# A nanobody against ribosomal protein bS20

An isoleucine, with leucine, valine and methionine side chains around it, marked a hydrophobic patch on the helices of the target, the small ribosomal subunit protein bS20 from Chloroflexota. The sequence used may represent a single domain of that protein.

Target sequence: MPSKKSHRKQIKNQEYNKTISSKARNAIKDAKKAINEDPSSENTILSVKKAVQSLDKAAQKGVIHKNNAGRRKSRLMATLNESSNKK

Starting nanobody: DVQLVESGGGLVQPGGSLRLSCAASGFTFSTGAMGWFRQAPGKEREFIGAIYLLLDSPFYAISEKGRFTISRDNSKNTLYLQMNSLRPEDTAVYYCAKSNRGGGFRPELFDYWGQGTLVTVSS

Backbone model:
Amino acid sequence: MPSKKSHRKQIKNQEYNKTISSKARNAIKDAKKAINEDPSSENTILSVKKAVQSLDKAAQKGVIHKNNAGRRKSRLMATLNESSNKK
Amino acid sequence: DVQLVESGGGLVQPGGSLRLSCAASGFTFSTGAMGWFRQAPGKEREFIGAIYLLLDSPFYAISEKGRFTISRDNSKNTLYLQMNSLRPEDTAVYYCAKSNRGGGFRPELFDYWGQGTLVTVSS
């Protein structure tokens, strides 16, 4: 059984990891919304950049697997590209 | 002001490789998108791929099958198209283009065009 000090550290690390994961999910959500509204806007491209950076950070910190981050980046870029090609 | 000059075209045998260059002047690689298109005789101009300059990573037409790679060298204001495993159906005039907008890859959405460089893939 872990000590009380070790248990508190585990809870703090779990909360930190949830924050990183939540920021990545929110950044992806925001980027998808911006793509849907105006894929040609520079602000939309900045949103996509922020989402990609958040996924890379989550993978670097080990909060998500790098293969998962790669798939999510690929799907986000495909969404941007498909919306950019519509009239 | 903005000028795009393609180079590197020529005659190549099937299975061969070529690297096209697009020297850009009149702007820095900071905003908008740059891309490659091609036009075979009697066909419409076809999107190959592009890079959003803010994202620093290229993307390709859905029909692209991984034989072509887009890259850039910001210190030389130059965009590249590496073409491998070339086939006769790749014969076309290849165009570099620049859009001041963040997206959109139809030809009419690109603001500046080079004059093109001819690639011929033949025995």
């Amino acid at each position: 059984m872990p000590s009380k000090k070790s248990h508190r550290k585990q809870i703090k690390n779990q909360e930190y990891n949830k924050t990183i994961s939540s920021k990545a999910r929110n950044a992806i959500k925001d980027a998808k919304k911006a793509i849907n509204e105006d894929p040609s806007s520079e602000n939309t491209i900045l949103s996509v950049k922020k989402a990609v950076q958040s996924l890379d950070k989550a993978a670097q910190k080990g909060v998500i697997h790098k293969n998962n981050a790669g798939r999510r980046k690929s799907r986000l870029m495909a969404t941007l590209n498909e919306s950019s090609n519509k009239k | 002001d903005v000028q795009l000059v393609e180079s590197g075209g020529g005659l190549v045998q099937p299975g061969g490789s070529l690297r096209l260059s697009c020297a850009a002047s009149g702007f820095t690689f900071s905003t908008g998108a740059m891309g490659w298109f091609r036009q075979a005789p009697g066909k419409e101009r076809e999107f190959i791929g592009a890079i959003y300059l803010l994202l620093d990573s290229p993307f390709y037409a859905i029909s692209e099958k991984g034989r072509f790679t887009i890259s850039r060298d910001n210190s030389k204001n130059t965009l590249y198209l590496q073409m491998n495993s070339l086939r006769p159906e790749d014969t076309a005039v290849y165009y570099c283009a620049k859009s001041n907008r963040g997206g959109g890859f139809r030809p009419e959405l690109f603001d500046y065009w080079g004059q093109g460089t001819l690639v011929t893939v033949s025995s």

Nothing was measured in a lab: structures and mutation effects alike came from computational prediction. Numbering ran sequentially along each chain rather than following an antibody scheme.

That isoleucine was Ile45. In the starting model, the binder's CDR2 loop covered it with Tyr52, Leu54 and Leu55, while CDR3 reached the more polar surface at target Ser40 and from Ser84 to Lys87. Each step mutated the template, meaning the best design up to that point.

## CDR2, CDR3 and the target's C-terminal end

Step 1. Per the model, Tyr52Val/Phe105Asp/Arg106His probably impaired recognition of the target. Binder Tyr52 had rested against target Ile45 and Leu80 while hydrogen bonding to Ser84; Phe105 had covered target Ser84 and Asn85, and Arg106 had lain beside Lys87. Any relief from removing a positive charge near that lysine may have been outweighed by losing the aromatic rings. The variant could not be placed reliably, so its own contacts were unknown.

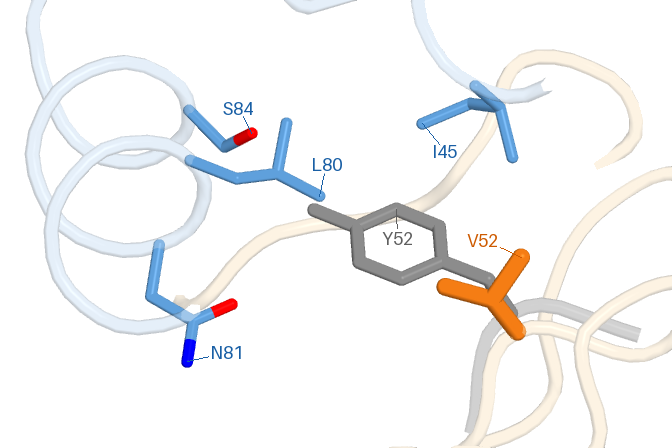
Tyr52Val laid onto the template's pose, with the old side chain in gray, the new one in orange, and target Ile45, Leu80, Asn81 and Ser84 in blue. These views use one predicted model apiece and draw its polar contacts as dashes; the text counts only contacts that most of the models share.

Step 2. Once Phe105Tyr was made, the predicted interaction stayed about as strong as the template's. The ring traded target Ser84 for Lys86, remained against Asn85, and the tyrosine added a hydrogen bond to the Asn85 backbone. This polar edge apparently accepted either aromatic residue, and the mutation was not kept.

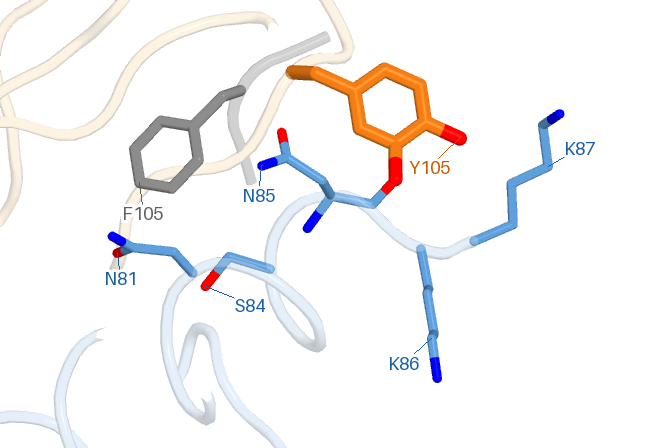
Phe105Tyr beside target Asn81 and Ser84 through Lys87.

Step 3. Tyr52Leu/Leu55Glu/Arg106Glu on the target: a large predicted impairment, with no dependable binding geometry. Binder Leu55 had nestled among target Ile45, Val48, Lys49 and Met77. Glutamate might have paired with the lysine, but burying a carboxylate among nonpolar neighbours is usually costly. That cost could not be separated from the other mutations.

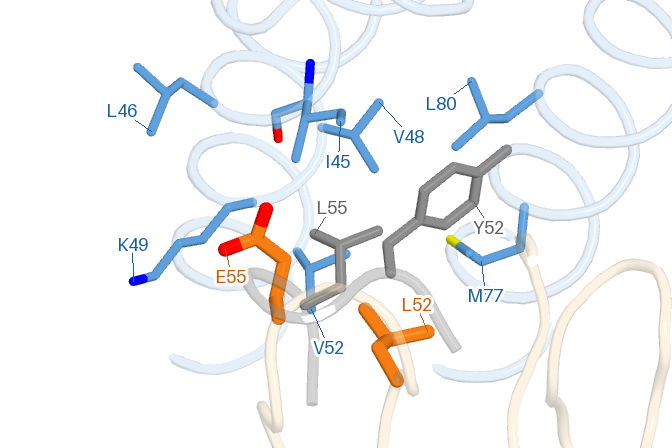
Leu55Glu and Tyr52Leu near target Ile45, Val48, Lys49, Met77 and Leu80.

Step 4. The model suggested that Tyr52His/Gly103Val/Arg106Gln weakened recognition, and it left the complex unresolved. Histidine, shorter and more polar than tyrosine, may have failed to span target Ile45, Leu80 and Ser84. Valine added bulk where binder Gly103 had only grazed target Ser40 and Ser84, and glutamine shortened the side chain beside target Lys87.

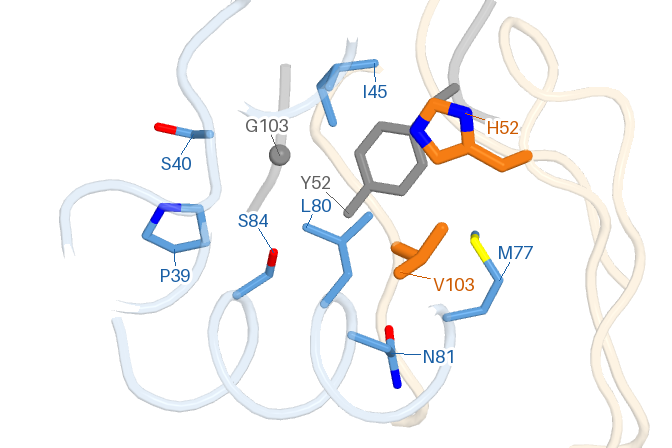
Tyr52His and Gly103Val near target Ser40, Ile45, Leu80 and Ser84.

Step 5. With Tyr52Trp/Leu55Gly/Phe105Lys in place, the modelled interaction was undermined and the binder's position became uncertain. Glycine removed the side chain that had filled the space by target Val48 and Met77, and tryptophan lacked the tyrosine hydroxyl near Ser84. Lysine also brought positive charge toward the target's lysine-bearing tail. Any of these could have contributed.

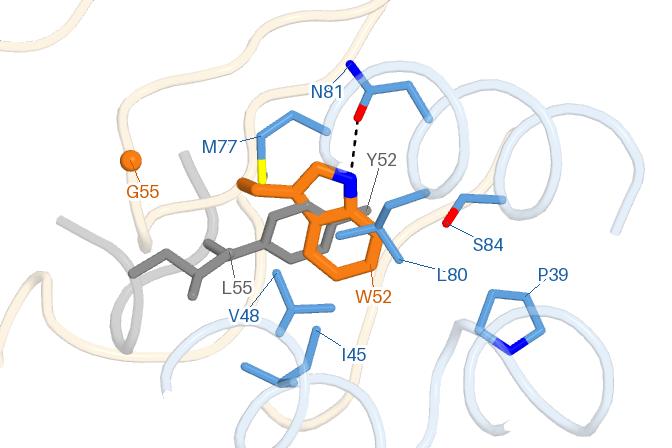
Tyr52Trp and Leu55Gly near target Ile45, Val48, Met77, Leu80 and Ser84.

## CDR3, its CDR2 neighbours and the loop at Ser40

Step 6. For Leu54Tyr/Gly102Trp/Gly104Phe, the prediction was a probable impairment, without a trustworthy arrangement of the chains. Binder Leu54 had leaned on target Ile45 and Leu46, Gly102 had shared a main-chain hydrogen bond with target Ser40, and Gly104 had skimmed Ser84. The large rings may have crowded the interface or reshaped the glycine-rich turn.

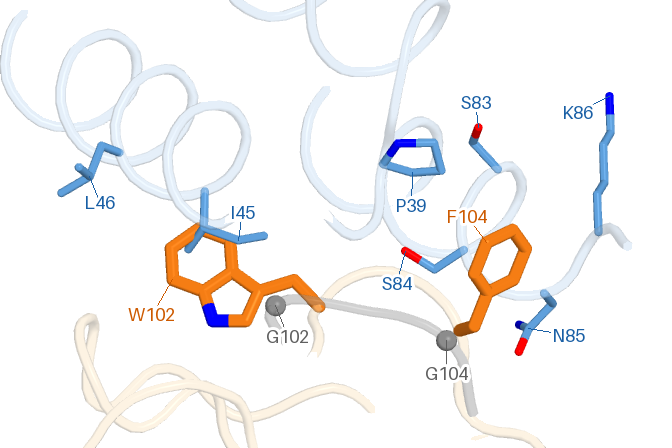
Gly102Trp and Gly104Phe laid onto the template's pose, near target Pro39, Ile45 and Ser83 through Lys86.

Step 7. Per the model, Tyr52Arg/Gly102Val/Gly103Ser probably enhanced recognition, and this variant became the template. Binder Arg52 gave up target Ile45 but stayed against Leu80 and hydrogen bonded to Asn81 as well as Ser84. Arginine's aliphatic stem and polar tip plausibly suited this border between nonpolar and polar surface.

In CDR3, Val102 lost the main-chain bond to target Ser40 and Ser103 made only glancing contacts, while the unmutated Arg101 gained a salt bridge to target Asp38. No single mutation could be credited.

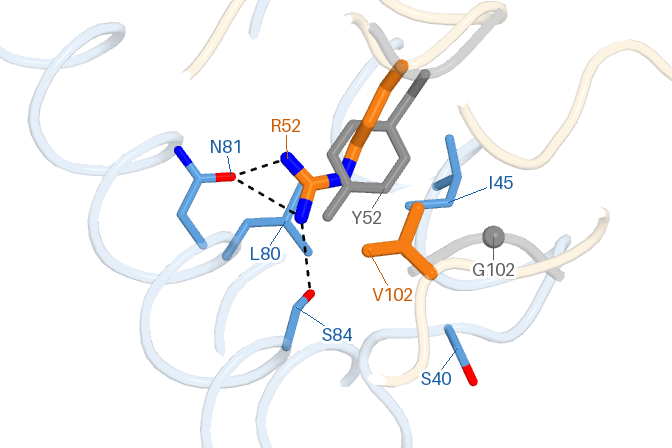
Tyr52Arg and Gly102Val with target Ser40, Ile45, Leu80, Asn81 and Ser84.

Step 8. Once Ser99Gly/Val102Gly/Phe105Tyr was introduced, the computed interaction was strengthened, and all three mutations were carried forward. Binder Tyr105 again hydrogen bonded to the backbone of target Asn85. Position 99 had no persistent target contact before or after, and position 102 lost its faint ones. Since Phe105Tyr alone had been neutral earlier, the glycines may have helped by easing the loop's conformation, though the contacts did not establish this.

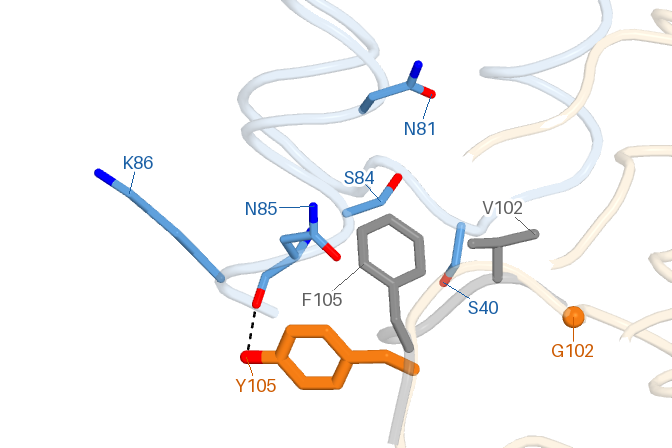
Phe105Tyr and Val102Gly with target Ser40, Asn81, Ser84, Asn85 and Lys86.

Step 9. Arg52Ser/Phe59Leu/Arg106His on the target: a severe predicted impairment, leaving no credible placement. Serine was probably too short to reproduce the contacts of binder Arg52 with target Leu80, Asn81 and Ser84, and leucine removed the flat ring that Phe59 had laid against Asn81. Binder Arg106 had only brushed target Lys87 in this template, so it had less direct contact to lose.

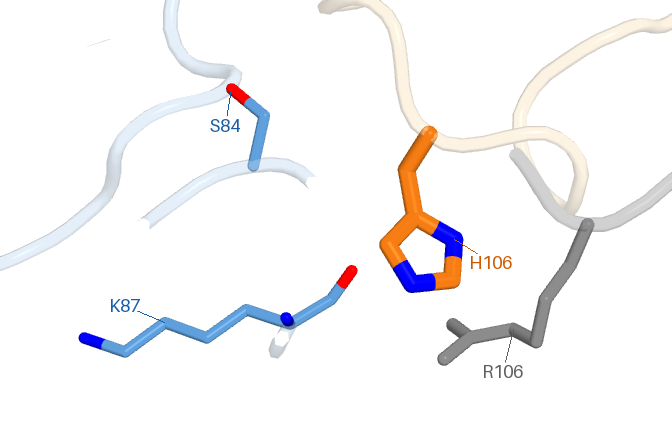
Arg106His laid onto the template's pose, beside target Ser84 and Lys87.

Step 10. According to the model, Arg101Tyr probably impaired recognition. The arginine had formed the salt bridge to target Asp38 and a hydrogen bond to Ser40; tyrosine lost both and settled against Glu42. Elsewhere, binder Leu54 gained a backbone hydrogen bond to target Lys49, while Tyr105 lost its bond to target Asn85. This isolated mutation suggested that the acidic loop preferred a positive partner to a neutral ring.

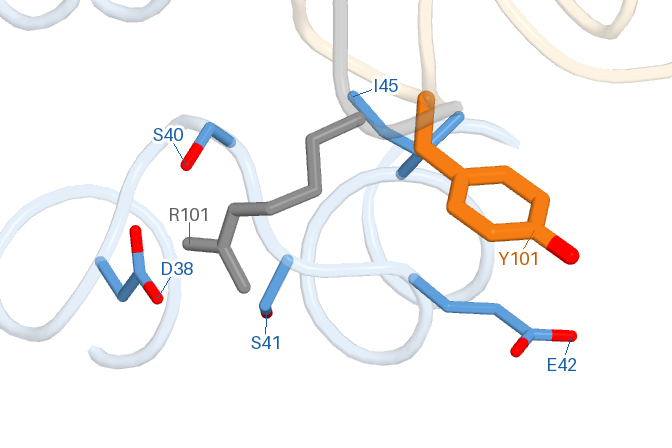
Arg101Tyr with target Asp38, Ser40, Ser41, Glu42 and Ile45.

Step 11. After Gly104Ile, the predicted interaction was preserved at roughly the template's level. Glycine had made slight contact with target Ser84, and isoleucine merely skirted Asn81 and Ser84. Around it, binder Arg52 reached target Ile45, Ser103 bonded to target Ser40, and Tyr105 moved its hydrogen bond from the backbone of target Asn85 to that of Asn81. The rearrangement brought no net gain and was not retained.

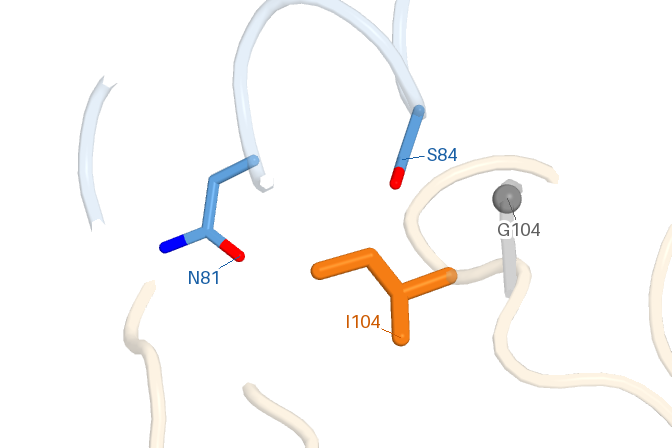
Gly104Ile beside target Asn81 and Ser84.

## The hydrophobic patch and the adjoining CDR3 turn

Step 12. For Arg52Val/Leu54Trp/Ser103Trp, the model indicated a large impairment and could not settle on a complex. Valine could not supply the side-chain hydrogen bonds that binder Arg52 had made to target Asn81 and Ser84. Tryptophan may also have been too bulky, either over target Ile45 and Leu46 or in the turn near Ser40.

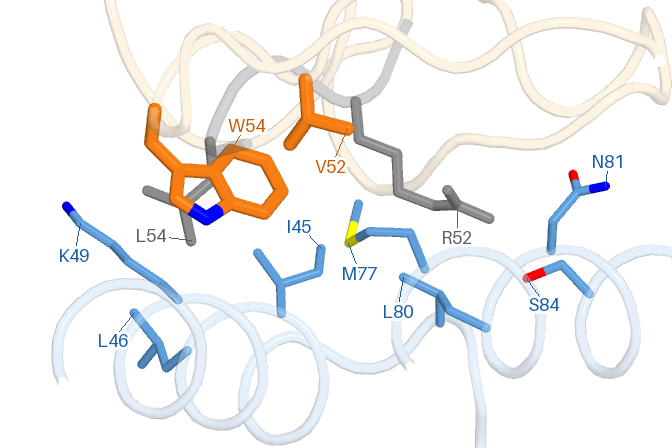
Leu54Trp and Arg52Val near target Ile45, Leu46, Leu80, Asn81 and Ser84.

Step 13. Per the model, Arg52Ser/Leu55Ile/Phe59Leu probably damaged recognition severely, and no reliable geometry emerged. As in step 9, both Arg52 and Phe59, the binder's partners for target Asn81, were replaced, which made that shared pair a plausible cause. Isoleucine kept position 55 hydrophobic, but whether its different branching fitted beside target Val48 and Met77 remained unknown.

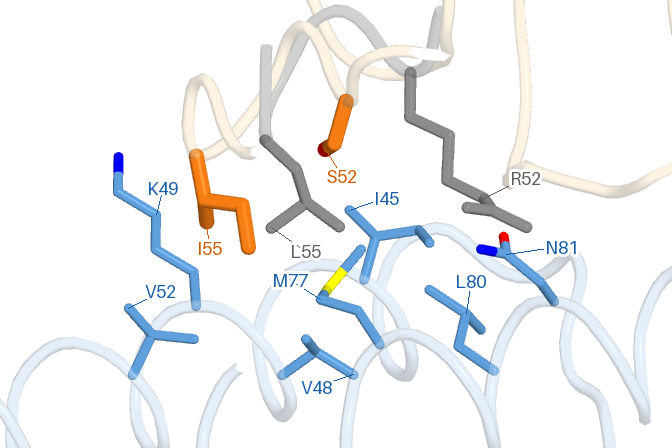
Leu55Ile and Arg52Ser near target Ile45, Val48, Met77, Leu80 and Asn81.

Step 14. Once Leu54Asp was made, the predicted interaction was badly undermined, and the binder no longer had a well-defined position. Leucine had covered target Ile45 and Leu46. Aspartate offered those side chains little nonpolar surface and would have had to shed water to sit against them. With no accompanying mutation, the loss could be assigned to position 54.

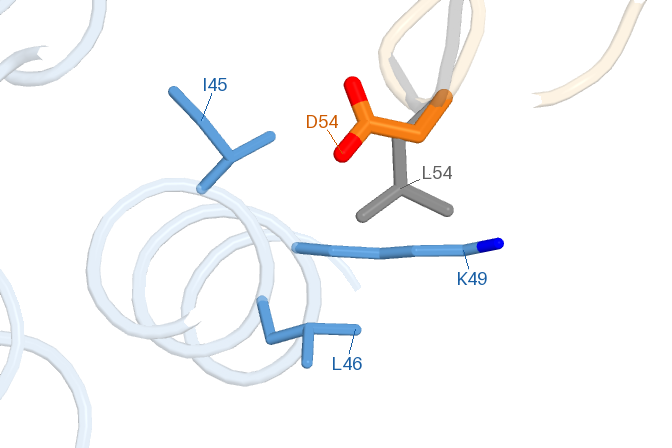
Leu54Asp laid onto the template's pose, with target Ile45, Leu46 and Lys49.

Step 15. Ser103Gly on the target: a probable improvement in the model, adopted into the template. Serine and glycine alike made only marginal contact with target Ser40 and Ser84, and the differences appeared elsewhere. Binder Arg52 gained contact with target Ile45, Phe59 reached target Ser84, and the framework residue Tyr60 formed a backbone hydrogen bond to target Asn85, although Tyr105 lost its own bond to that residue. Restoring glycine may have let the turn relax and the binder seat more closely.

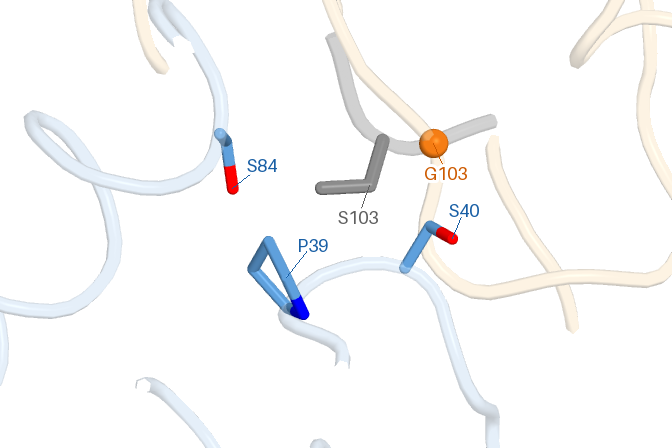
Ser103Gly with target Pro39, Ser40 and Ser84.

Step 16. The model indicated that Leu54Asp, repeated on the updated template, again sharply impaired recognition and left the docking uncertain. Here binder Leu54 had touched target Lys49 as well as Ile45 and Leu46. The nearby positive charge did not rescue aspartate, which supported the inference that this position needed nonpolar contact.

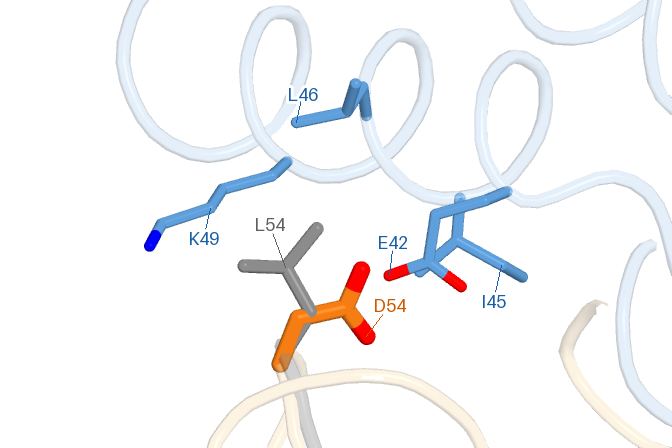
Leu54Asp laid onto the template's pose, with target Glu42, Ile45, Leu46 and Lys49.

## The surfaces around Asn81 and Glu42

Step 17. With Leu55Thr/Phe59Gln/Tyr105Phe introduced, the computed interaction was greatly weakened, and the new contacts could not be read with confidence. Threonine put a smaller, more polar group into the target's hydrophobic patch, and glutamine removed the ring over target Asn81 and Ser84. Binder Tyr105 had lain along target Asn85 to Lys87, but phenylalanine had served about equally there in the starting design, making the CDR2 mutations the likelier causes.

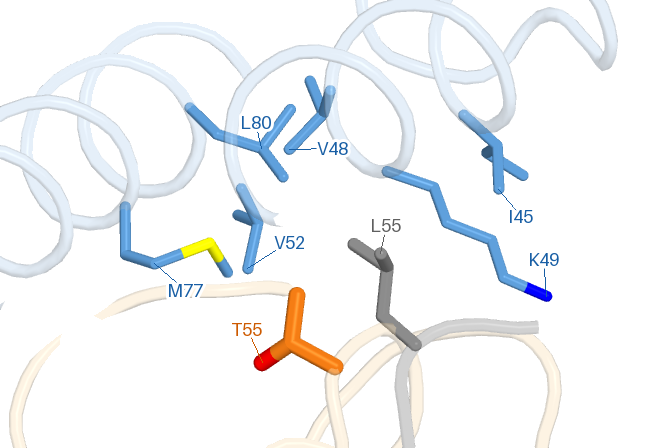
Leu55Thr among target Ile45, Val48, Lys49, Val52, Met77 and Leu80.

Step 18. Gly32Tyr/Phe59Trp/Asn100Val on the target: a large predicted impairment. Binder Tyr32 lost the backbone hydrogen bond that glycine had made to target Glu42, and Val100 lost a fleeting contact with the same residue. Despite its size, Trp59 hardly reached target Asn81, and binder Tyr60 and Ile62 both lost their interactions with target Asn85.

Binder Arg52 also left target Ile45. A new salt bridge from Arg101 to target Glu42 and contact between Tyr105 and target Asn81 did not compensate. The added bulk may have shifted the whole binder.

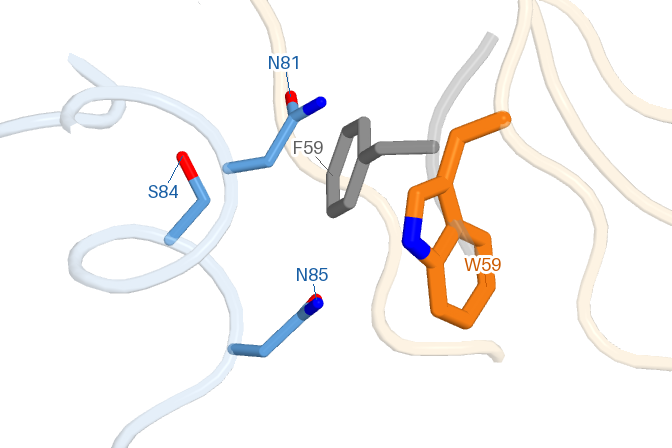
Phe59Trp beside target Asn81, Ser84 and Asn85.

Step 19. Per the model, Arg52Tyr/Asn100His/Arg101Lys probably impaired recognition by a wide margin. Binder Tyr52 retained target Ile45, Leu80 and Ser84 but lacked arginine's hydrogen bond to Asn81. Lys101 kept the positive charge yet lost the salt bridge to target Asp38 and the hydrogen bond to Ser40, and His100 made no lasting contact. The binder also lost the Gly32 bond to target Glu42, along with the Phe59 contact and Tyr105 main-chain bond to target Ser84. Arginine's reach and branched hydrogen-bonding tip may have mattered at either position.

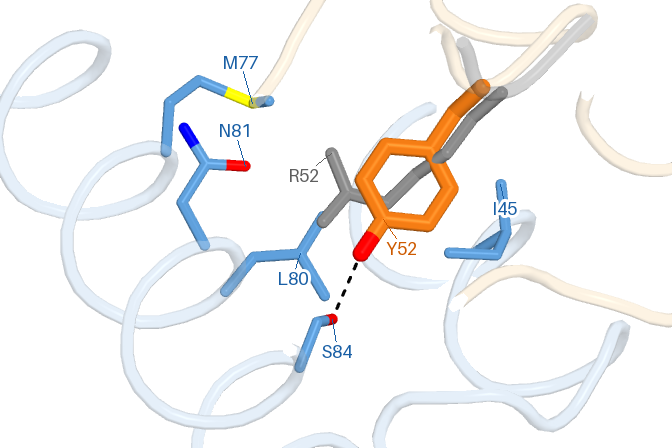
Arg52Tyr with target Ile45, Met77, Leu80, Asn81 and Ser84.

## The interface as a whole

The best design overall was the template from step 15. It was predicted to bind far better than the start, with moderate confidence in the modelled interface.

Final nanobody: DVQLVESGGGLVQPGGSLRLSCAASGFTFSTGAMGWFRQAPGKEREFIGAIRLLLDSPFYAISEKGRFTISRDNSKNTLYLQMNSLRPEDTAVYYCAKGNRGGGYRPELFDYWGQGTLVTVSS

Its net mutations were Tyr52Arg/Ser99Gly/Phe105Tyr, since positions 102 and 103 had both returned to glycine.

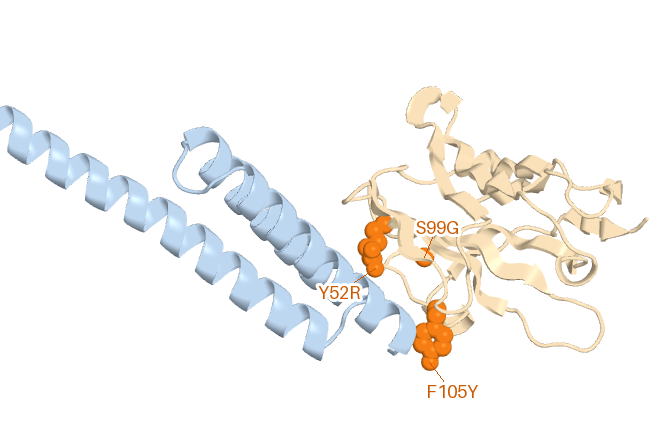
The final complex, with the target in pale blue, the binder in pale orange and the side chains that differ from the start as orange spheres.

The predictions favored a hydrophobic centre with a polar rim. Binder Leu54 and Leu55 supplied the centre, covering target Ile45, Leu46, Val48, Lys49 and Met77. At its border, the preferred design had Arg52, lying across target Ile45 and Leu80 and bonding to Asn81 and Ser84, with the ring of Phe59 alongside. Positions 52, 55 and 59 were only ever changed with others, so their individual preferences remained inferences.

On the rim, the predictions favored Arg101 facing target Asp38 and Ser40, and phenylalanine or tyrosine at 105 along the target's C-terminal end. Glycines at 32 and 102 provided backbone hydrogen bonds, glycine was preferred to serine at 103, and position 104 tolerated isoleucine. The clearest things to avoid were aspartate at 54 and tyrosine at 101. Combinations that shortened residue 52, made 55 small or polar, or introduced tryptophan into the contact loops also consistently lowered predicted binding.